The target is a bacterial glycosyl transferase, with this sequence: MEVKLFQKTQRDLAVSVNLVIDTYWEDGISESKMVEMIQKLYINNESKFLKNGKYTTVLRQQCGKRRLEVVSRVLNMDQMTASQSMYL

The starting binder is a nanobody, numbered sequentially along its chain: EVQLLESGGGEVQPGGSLRLSCAASGFSIGDSFVSWYRQAPGKQREWVSTISFDGLALYAESVKGRFTISRDNAKNTLYLQMSSLRAEDTAVYYCAKAISPYPTGAARPEKYDYWGQGTLVTVKP

Here is the predicted structure of the unmutated complex.
Amino acid sequence: MEVKLFQKTQRDLAVSVNLVIDTYWEDGISESKMVEMIQKLYINNESKFLKNGKYTTVLRQQCGKRRLEVVSRVLNMDQMTASQSMYL
Amino acid sequence: EVQLLESGGGEVQPGGSLRLSCAASGFSIGDSFVSWYRQAPGKQREWVSTISFDGLALYAESVKGRFTISRDNAKNTLYLQMSSLRAEDTAVYYCAKAISPYPTGAARPEKYDYWGQGTLVTVKP
């Protein structure tokens, strides 16, 4: 069975991002698998990830700074995390 | 009442295959977060695989490429197809329902409030 990575809502996307990152932090999946899954979630849900080059408000609120720092490093998008730098 | 009942365990030669089933009642697996765990003698329960309500599947590194999680929402049943079995896969296998349908991670047992009785898988040396 193939798993579709398209998410219907920004909230569903945030749930999936959190699941992948926290399962990695729990040592359940490898870094390479976490990177792969985050990249696939991004490609399949770009408009729910970013608005005007910045993370959507739902993602910022639901994922939080620490997870979005990981996402930014995976996606090589340091400018999308500017608000994270300001609020540390 | 929430219940989970595992079946399909047994003895198998190295390299063999088994399919485990987990029949759920009292809730819909299609609306829930459900996982497979296993526990070898003398060890803590170890996360094996998860499928989220919208079909995202994750696997522990130790089973990646050998195990496949799936579900049949009409039968309210979770499956674990195991192949290329090895001695280290010998364990009691449990299915588990998470407290939240949206947990932030899958690989810690305290996230789950309902567990089945388990089904024993023995891979012969």
């Amino acid at each position: 069975m193939e798993v579709k990575l398209f998410q219907k809502t920004q909230r569903d996307l945030a749930v999936s991002v959190n699941l992948v990152i926290d399962t990695y932090w729990e040592d359940g999946i490898s870094e390479s698998k976490m990177v792969e899954m985050i990249q696939k979630l991004y490609i399949n849900n770009e408009s729910k990830f970013l608005k005007n080059g910045k993370y959507t408000t739902v993602l910022r609120q639901q994922c939080g700074k620490r997870r979005l720092e990981v996402v930014s490093r995976v996606l090589n998008m340091d400018q999308m995390t500017a608000s994270q730098s300001m609020y540390l | 009442e929430v219940q989970l009942l595992e079946s399909g365990g047994g003895e198998v030669q190295p390299g063999g295959s088994l399919r485990l089933s987990c029949a759920a009642s009292g809730f819909s697996i299609g609306d829930s977060f459900v996982s497979w765990y296993r526990q070898a003698p003398g060890k803590q329960r170890e996360w094996v695989s998860t499928i989220s309500f919208d079909g995202l599947a994750l696997y522990a590194e130790s089973v990646k490429g050998r195990f496949t999680i799936s579900r049949d929402n009409a039968k309210n049943t979770l499956y674990l197809q195991m192949s290329s079995l090895r001695a280290e896969d010998t364990a009691v296998y449990y299915c588990a329902k998470a407290i939240s349908p949206y947990p932030t991670g899958a690989a810690r047992p305290e996230k789950y409030d309902y567990w089945g009785q388990g089904t024993l898988v023995t891979v012969k040396p």

Every structure and every effect on binding described here is a computational prediction, and none has been measured.

Is it worth changing the binder's L to G at position 56? Probably not; binding is predicted to fall sharply. In the starting design, this CDR2 leucine rests against the target's V3, S16 and M37. With glycine, the nanobody can no longer be placed reliably on the target. Glycine has no side chain to cover that largely nonpolar patch and also loosens the backbone, either of which could explain the loss. The starting design remains the template, the design on which the next variant is built.

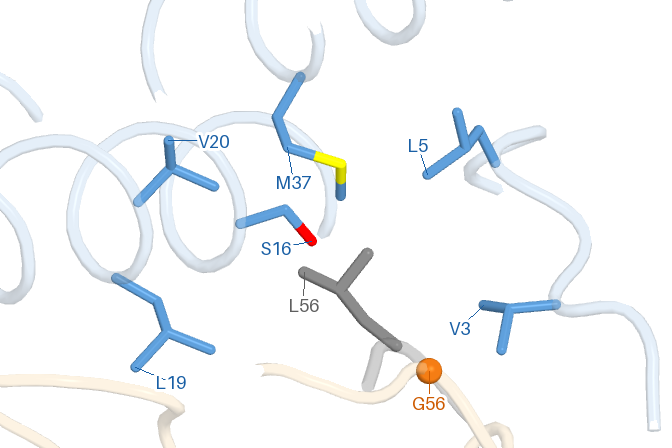
L to G at position 56, laid onto the template's pose, with the old side chain in gray, the new residue in orange and target V3, S16, L19 and M37 in blue. In every panel, a dashed line is a polar contact in that particular model; some don't hold up in repeat predictions, and the text doesn't count them.

Good or bad for binding: D to N at position 54? Good, by a large predicted margin. The CDR2 aspartate hydrogen-bonds to target Q7, while asparagine keeps that bond and adds one to S16. The two side chains are nearly the same size, but the amide is neutral and can donate hydrogen bonds as well as accept them, which probably suits this polar site better. This variant becomes the template.

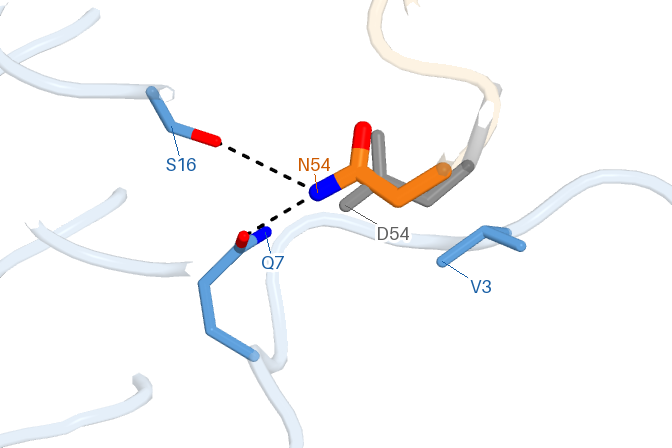
D to N at position 54, with target V3, Q7 and S16.

If L to N at position 56 were adopted, would it be worth keeping? No, predicted binding declines steeply. The template's leucine lies against target S16 and M37, and the variant has no dependable bound arrangement. Asparagine is close to leucine in size but polar, so the result suggests that this position needs nonpolar surface as well as bulk.

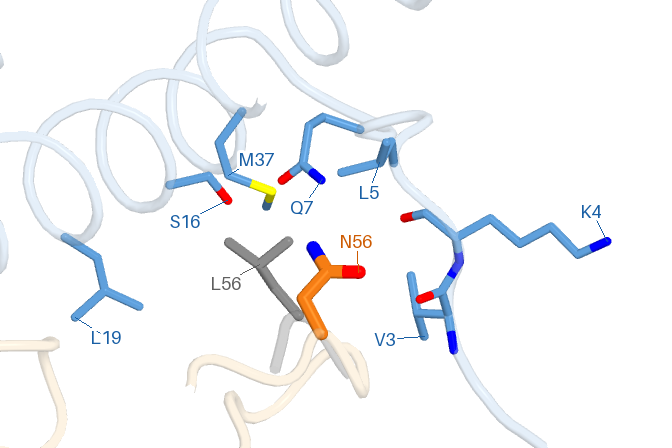
L to N at position 56, overlaid on the template's pose near target V3, S16, L19 and M37.

Is complex formation favoured or disfavoured by combining F to Y at position 53, A to I at 57 and P to V at 103? Favoured, according to the prediction. In CDR2, tyrosine keeps the ring's contacts with target D12 and V15 and adds a hydrogen bond to D12, while isoleucine reaches target V3 where alanine had no steady partner. In CDR3, position 103 only grazes target L19, before and after.

Nearby, the binder's N54 gains contact with target D12, including a hydrogen bond to its backbone, and the binder's L56 reaches target L19. In exchange, the binder's E61 loses its bond to the backbone of target S30, and its Y102 eases away from target V15. The fuller CDR2 contacts plausibly explain the gain, though no substitution can be credited alone. All three enter the template.

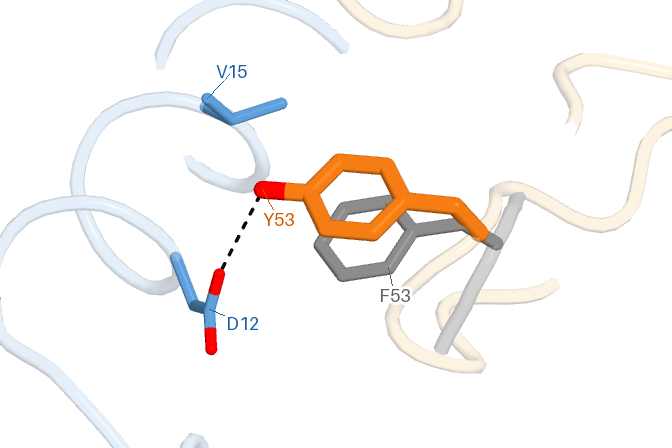
F to Y at position 53, with target D12 and V15.

If we make L to N at position 56 on this new template, do we gain or lose affinity? We lose it, by the computation. Leucine contacts target S16, L19 and M37. Asparagine sits against V3 and S16 and hydrogen-bonds to S16 and the K4 backbone, while the binder's I57 gains a backbone bond to target E2. However, the binder's Y53 and N54 fit less closely against target D12, and its L58 leaves target V20. The new hydrogen bonds apparently cannot repay the lost nonpolar contact, so leucine stays.

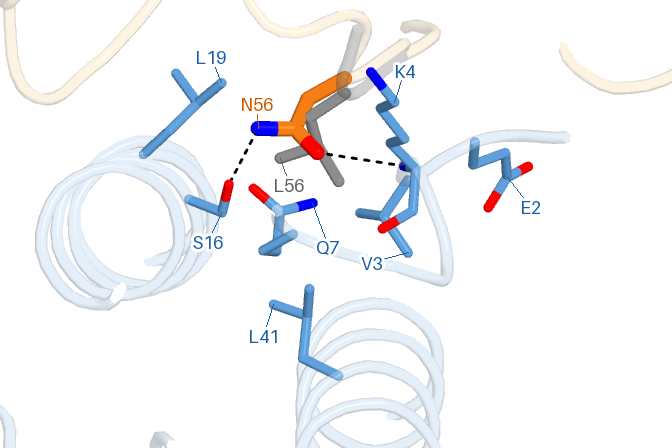
L to N at position 56, with target E2, V3, K4, S16 and L19.

Is it worth making Y to F at position 53, Y to L at 102, A to P at 106 and A to V at 107 together? Probably not; a large drop in binding is predicted. Phenylalanine gives up the hydrogen bond to target D12, and position 102 stays at the fringe of the interface. In CDR3, the backbone of A106 bonds to target T23 and E26, and that of A107 to E26. All these bonds vanish, leaving proline against target L19 and T23 and valine against E26. The salt bridge from the binder's K111 to E26 goes too. Proline, which lacks a backbone NH, is a reasonable suspect, but it is not tested alone.

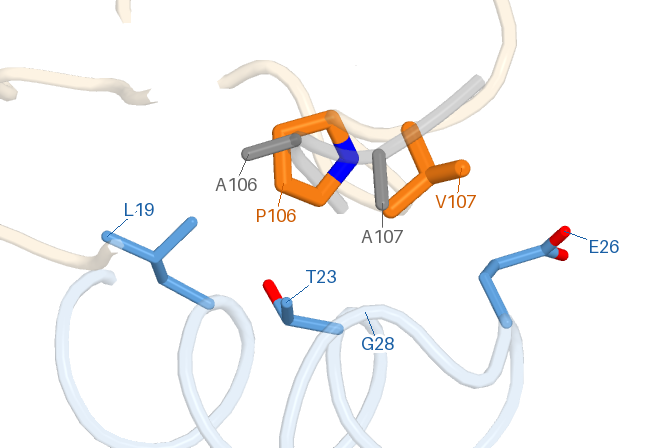
A to P at position 106 and A to V at 107, with target L19, T23, E26 and G28.

Good or bad for binding: N to D at position 54, I to T at 57 and A to V at 107? Bad, the prediction says. Aspartate keeps the bond to target Q7, loses those to S16 and the D12 backbone, and brings a negative charge close to that of D12. Threonine only brushes target V3 and its surroundings, while valine retains the backbone bond to target E26. Charge repulsion is a likely contributor, in keeping with the earlier comparison of D and N alone.

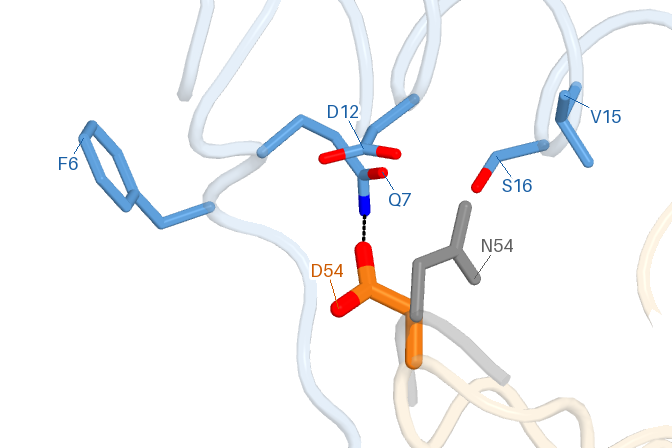
N to D at position 54, with target Q7, D12, V15 and S16.

If A to G at position 107 were adopted, would it be worth keeping? No, binding is expected to decline greatly. Alanine bonds to target E26 through its backbone, which glycine could do in principle, yet the variant finds no convincing placement. The contacts alone do not explain this. Glycine's flexibility may make the binding shape of CDR3 harder to hold.

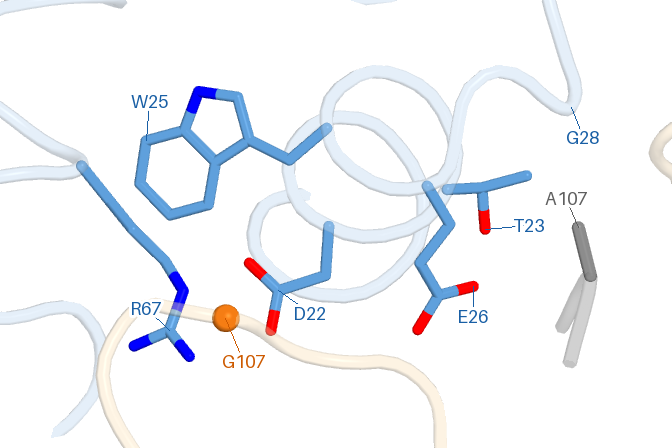
A to G at position 107, laid onto the template's pose near target D22, T23 and E26.

Is complex formation favoured or disfavoured by Y to F at position 53, T to L at 104 and A to P at 106? Strongly disfavoured, as modelled. In the template, Y53 hydrogen-bonds to target D12, T104 to target D22, and the A106 backbone to target T23 and E26. The variant's bound structure is too uncertain to read, but each substitution removes a hydrogen-bond donor, so CDR2 and CDR3 may be weakened at once.

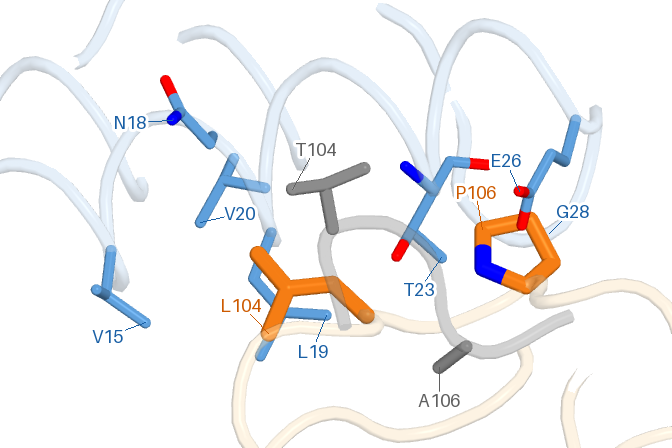
T to L at position 104 and A to P at 106, overlaid on the template's pose near target N18, L19, T23 and E26.

If we make N to D at position 54, G to M at 55, L to D at 58 and Y to H at 102, what happens to affinity? It is predicted to fall a long way, and no trustworthy complex emerges. The binder's G55 and Y102 make only glancing contacts in the template, but its L58 lies among target L19, V20, T23 and M37. Burying a charge in that mostly hydrophobic patch should be costly, and aspartate at 54 is already unfavourable on its own. The individual effects cannot be separated here.

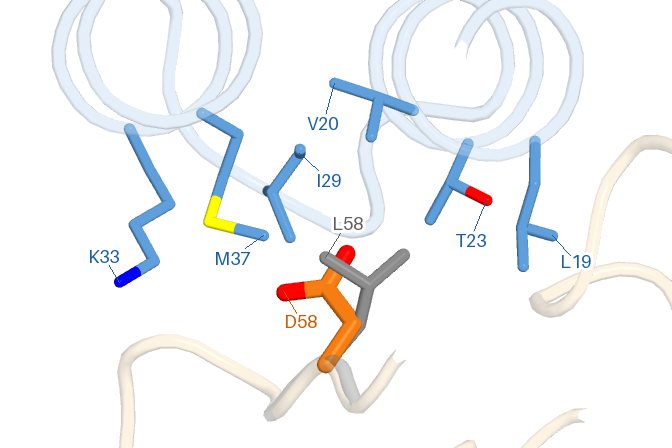
L to D at position 58, laid onto the template's pose near target L19, V20, T23 and M37.

Is it worth combining Y to F at position 53, T to F at 104 and A to V at 107? Probably not; binding is predicted to fall. The binder's F53 still touches target D12, and its F104 touches target N18 and D22, but the hydrogen bonds to both aspartates are gone. Valine keeps the backbone bond to target E26. Elsewhere, the binder's L58 slips off target V20 and M37, and new bonds to the backbone of target K4 and S30 seem not to compensate.

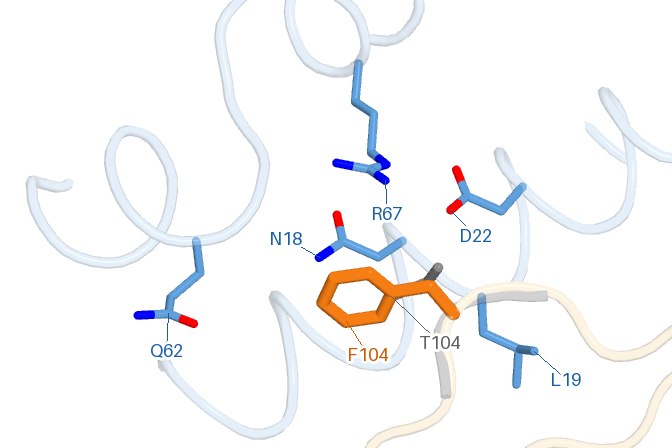
T to F at position 104, with target N18, D22, Q62 and R67.

Good or bad for binding: N to S at position 54? Very bad, as computed. Asparagine links target Q7, S16 and the D12 backbone through hydrogen bonds, whereas the serine variant cannot be positioned with any certainty. Serine is also neutral and polar, but its short side chain probably cannot span those partners.

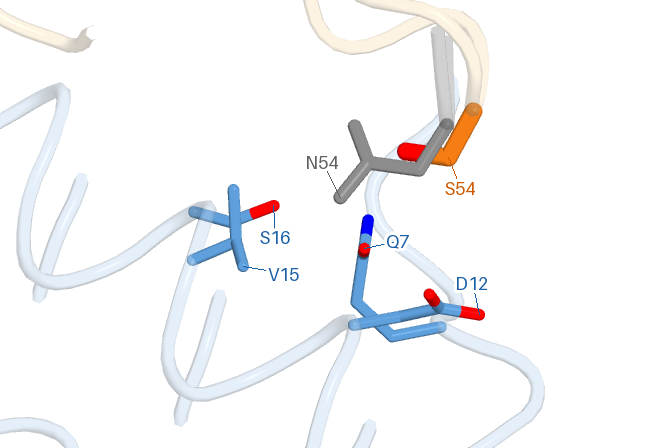
N to S at position 54, overlaid on the template's pose near target Q7, D12, V15 and S16.

If T to A at position 104 were adopted, would it be worth keeping? Not especially; predicted binding barely changes. Alanine stays in contact with target N18 and D22 but loses threonine's hydrogen bond to D22. That bond seems to contribute little, perhaps because water can replace it, so its loss is unlikely to explain the earlier declines involving this position. The template keeps threonine.

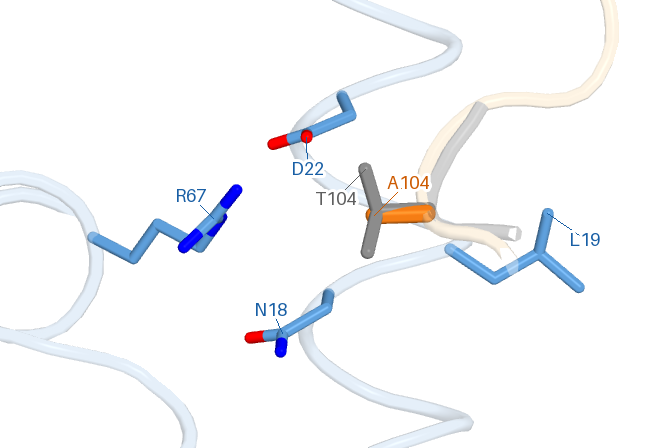
T to A at position 104, with target N18, L19, D22 and R67.

Is complex formation favoured or disfavoured by G to E at position 55, L to I at 56, I to D at 57 and A to K at 106? Heavily disfavoured in the prediction, with no reliable binding geometry. In the template, L56 meets target S16, L19 and M37, I57 meets target V3, and A106 bonds to target T23 and E26. Placing acidic residues on both sides of a reshaped position 56 may spoil the hydrophobic fit, and lysine may crowd CDR3, but the cause is unresolved.

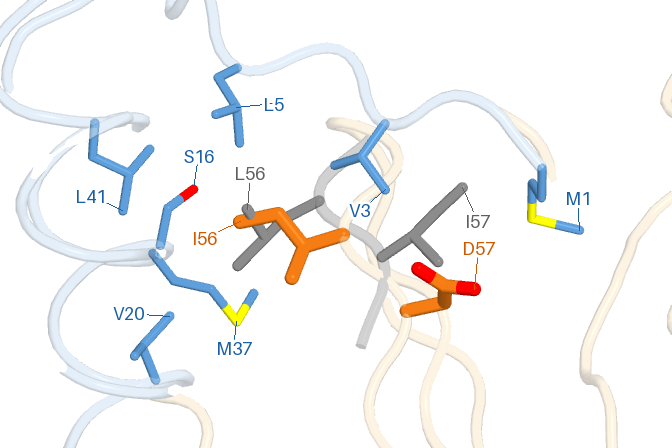
L to I at position 56 and I to D at 57, with target V3, S16, V20 and M37.

If we make N to F at position 54, do we gain or lose affinity? We are predicted to lose a great deal. The ring lies against target Q7, V15 and S16 but makes none of asparagine's hydrogen bonds. The neighbouring Y53 of the binder also loses its close fit against target D12 and V15. Together with the aspartate and serine variants, this suggests that the site prefers a compact, neutral amide.

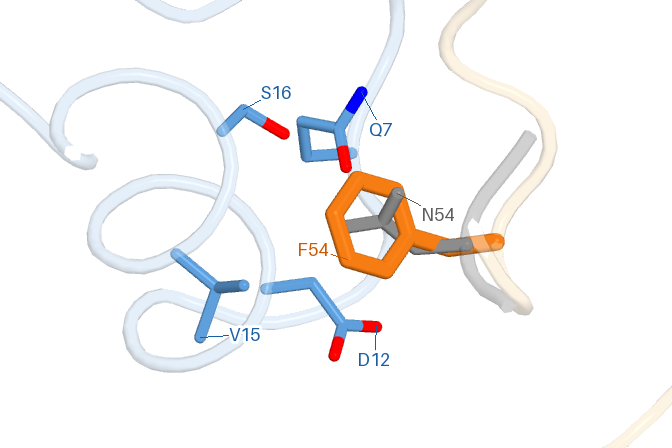
N to F at position 54, with target Q7, D12, V15 and S16.

Is it worth making F to L at position 33, S to D at 100, T to R at 104 and A to S at 107 together? Probably, yes. A gain in binding is predicted. In CDR1, leucine keeps phenylalanine's contact with target L19, and in CDR3, position 100 has no steady partner either way. Arginine retains contact with target N18 and D22 and extends to hydrogen-bond with the Q62 backbone, although it also lies against the like-charged R67. Serine keeps the backbone bond to target E26 and adds one through its hydroxyl.

Elsewhere, the binder's N54, L56 and Y102 settle against target Q7, V20 and V15 respectively, while its L58 leaves V20. The new hydrogen bonds may drive the gain, but the credit belongs to the group, and all four substitutions are kept.

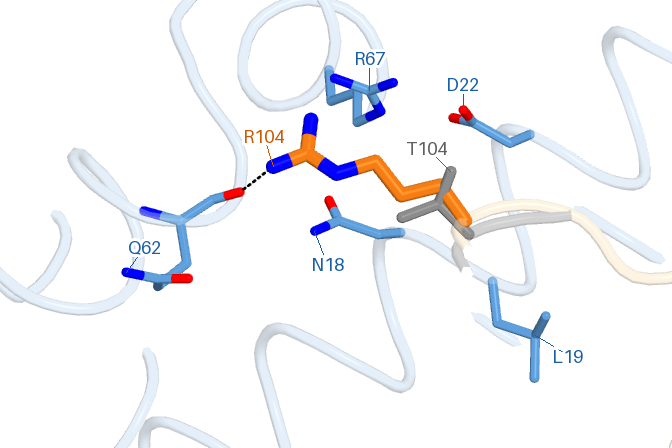
T to R at position 104, with target N18, D22, Q62 and R67.

This variant is the best overall and is predicted to bind far better than the start. It carries forward L33, Y53, N54, I57, D100, V103, R104 and S107.

Its sequence is: EVQLLESGGGEVQPGGSLRLSCAASGFSIGDSLVSWYRQAPGKQREWVSTISYNGLILYAESVKGRFTISRDNAKNTLYLQMSSLRAEDTAVYYCAKAIDPYVRGASRPEKYDYWGQGTLVTVKP

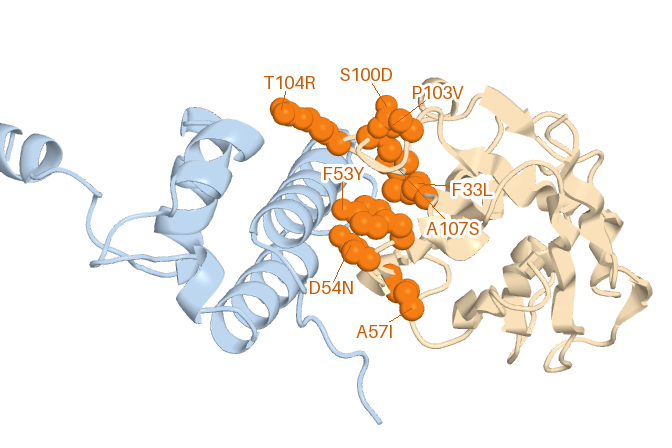
The whole final complex, with the target in pale blue, the binder in pale orange and the side chains that differ from the start as orange spheres.

What, then, does this target want from a binder? The predictions point most clearly to CDR2. They favour asparagine at 54, bonding to target Q7, S16 and the D12 backbone, and leucine at 56, covering the patch around target L19, V20 and M37. Tyrosine at 53 and nonpolar side chains at 57 and 58 also appear favourable, though that evidence comes from combined substitutions.

In CDR3, the predictions favour alanine at 106 and alanine or serine at 107, with backbones bonded to target T23 and E26, alongside a salt bridge from the binder's K111 to E26. Position 104 is more forgiving: alanine matches threonine, and arginine appears in the best design. The framework's W47 and E61 complete the interface between target T23 and S30, although neither is varied.

The predictions argue against glycine at 56 or 107, asparagine at 56, and aspartate, serine or phenylalanine at 54. With less certainty, they also favour avoiding proline or lysine at 106 and acidic side chains at 57 and 58.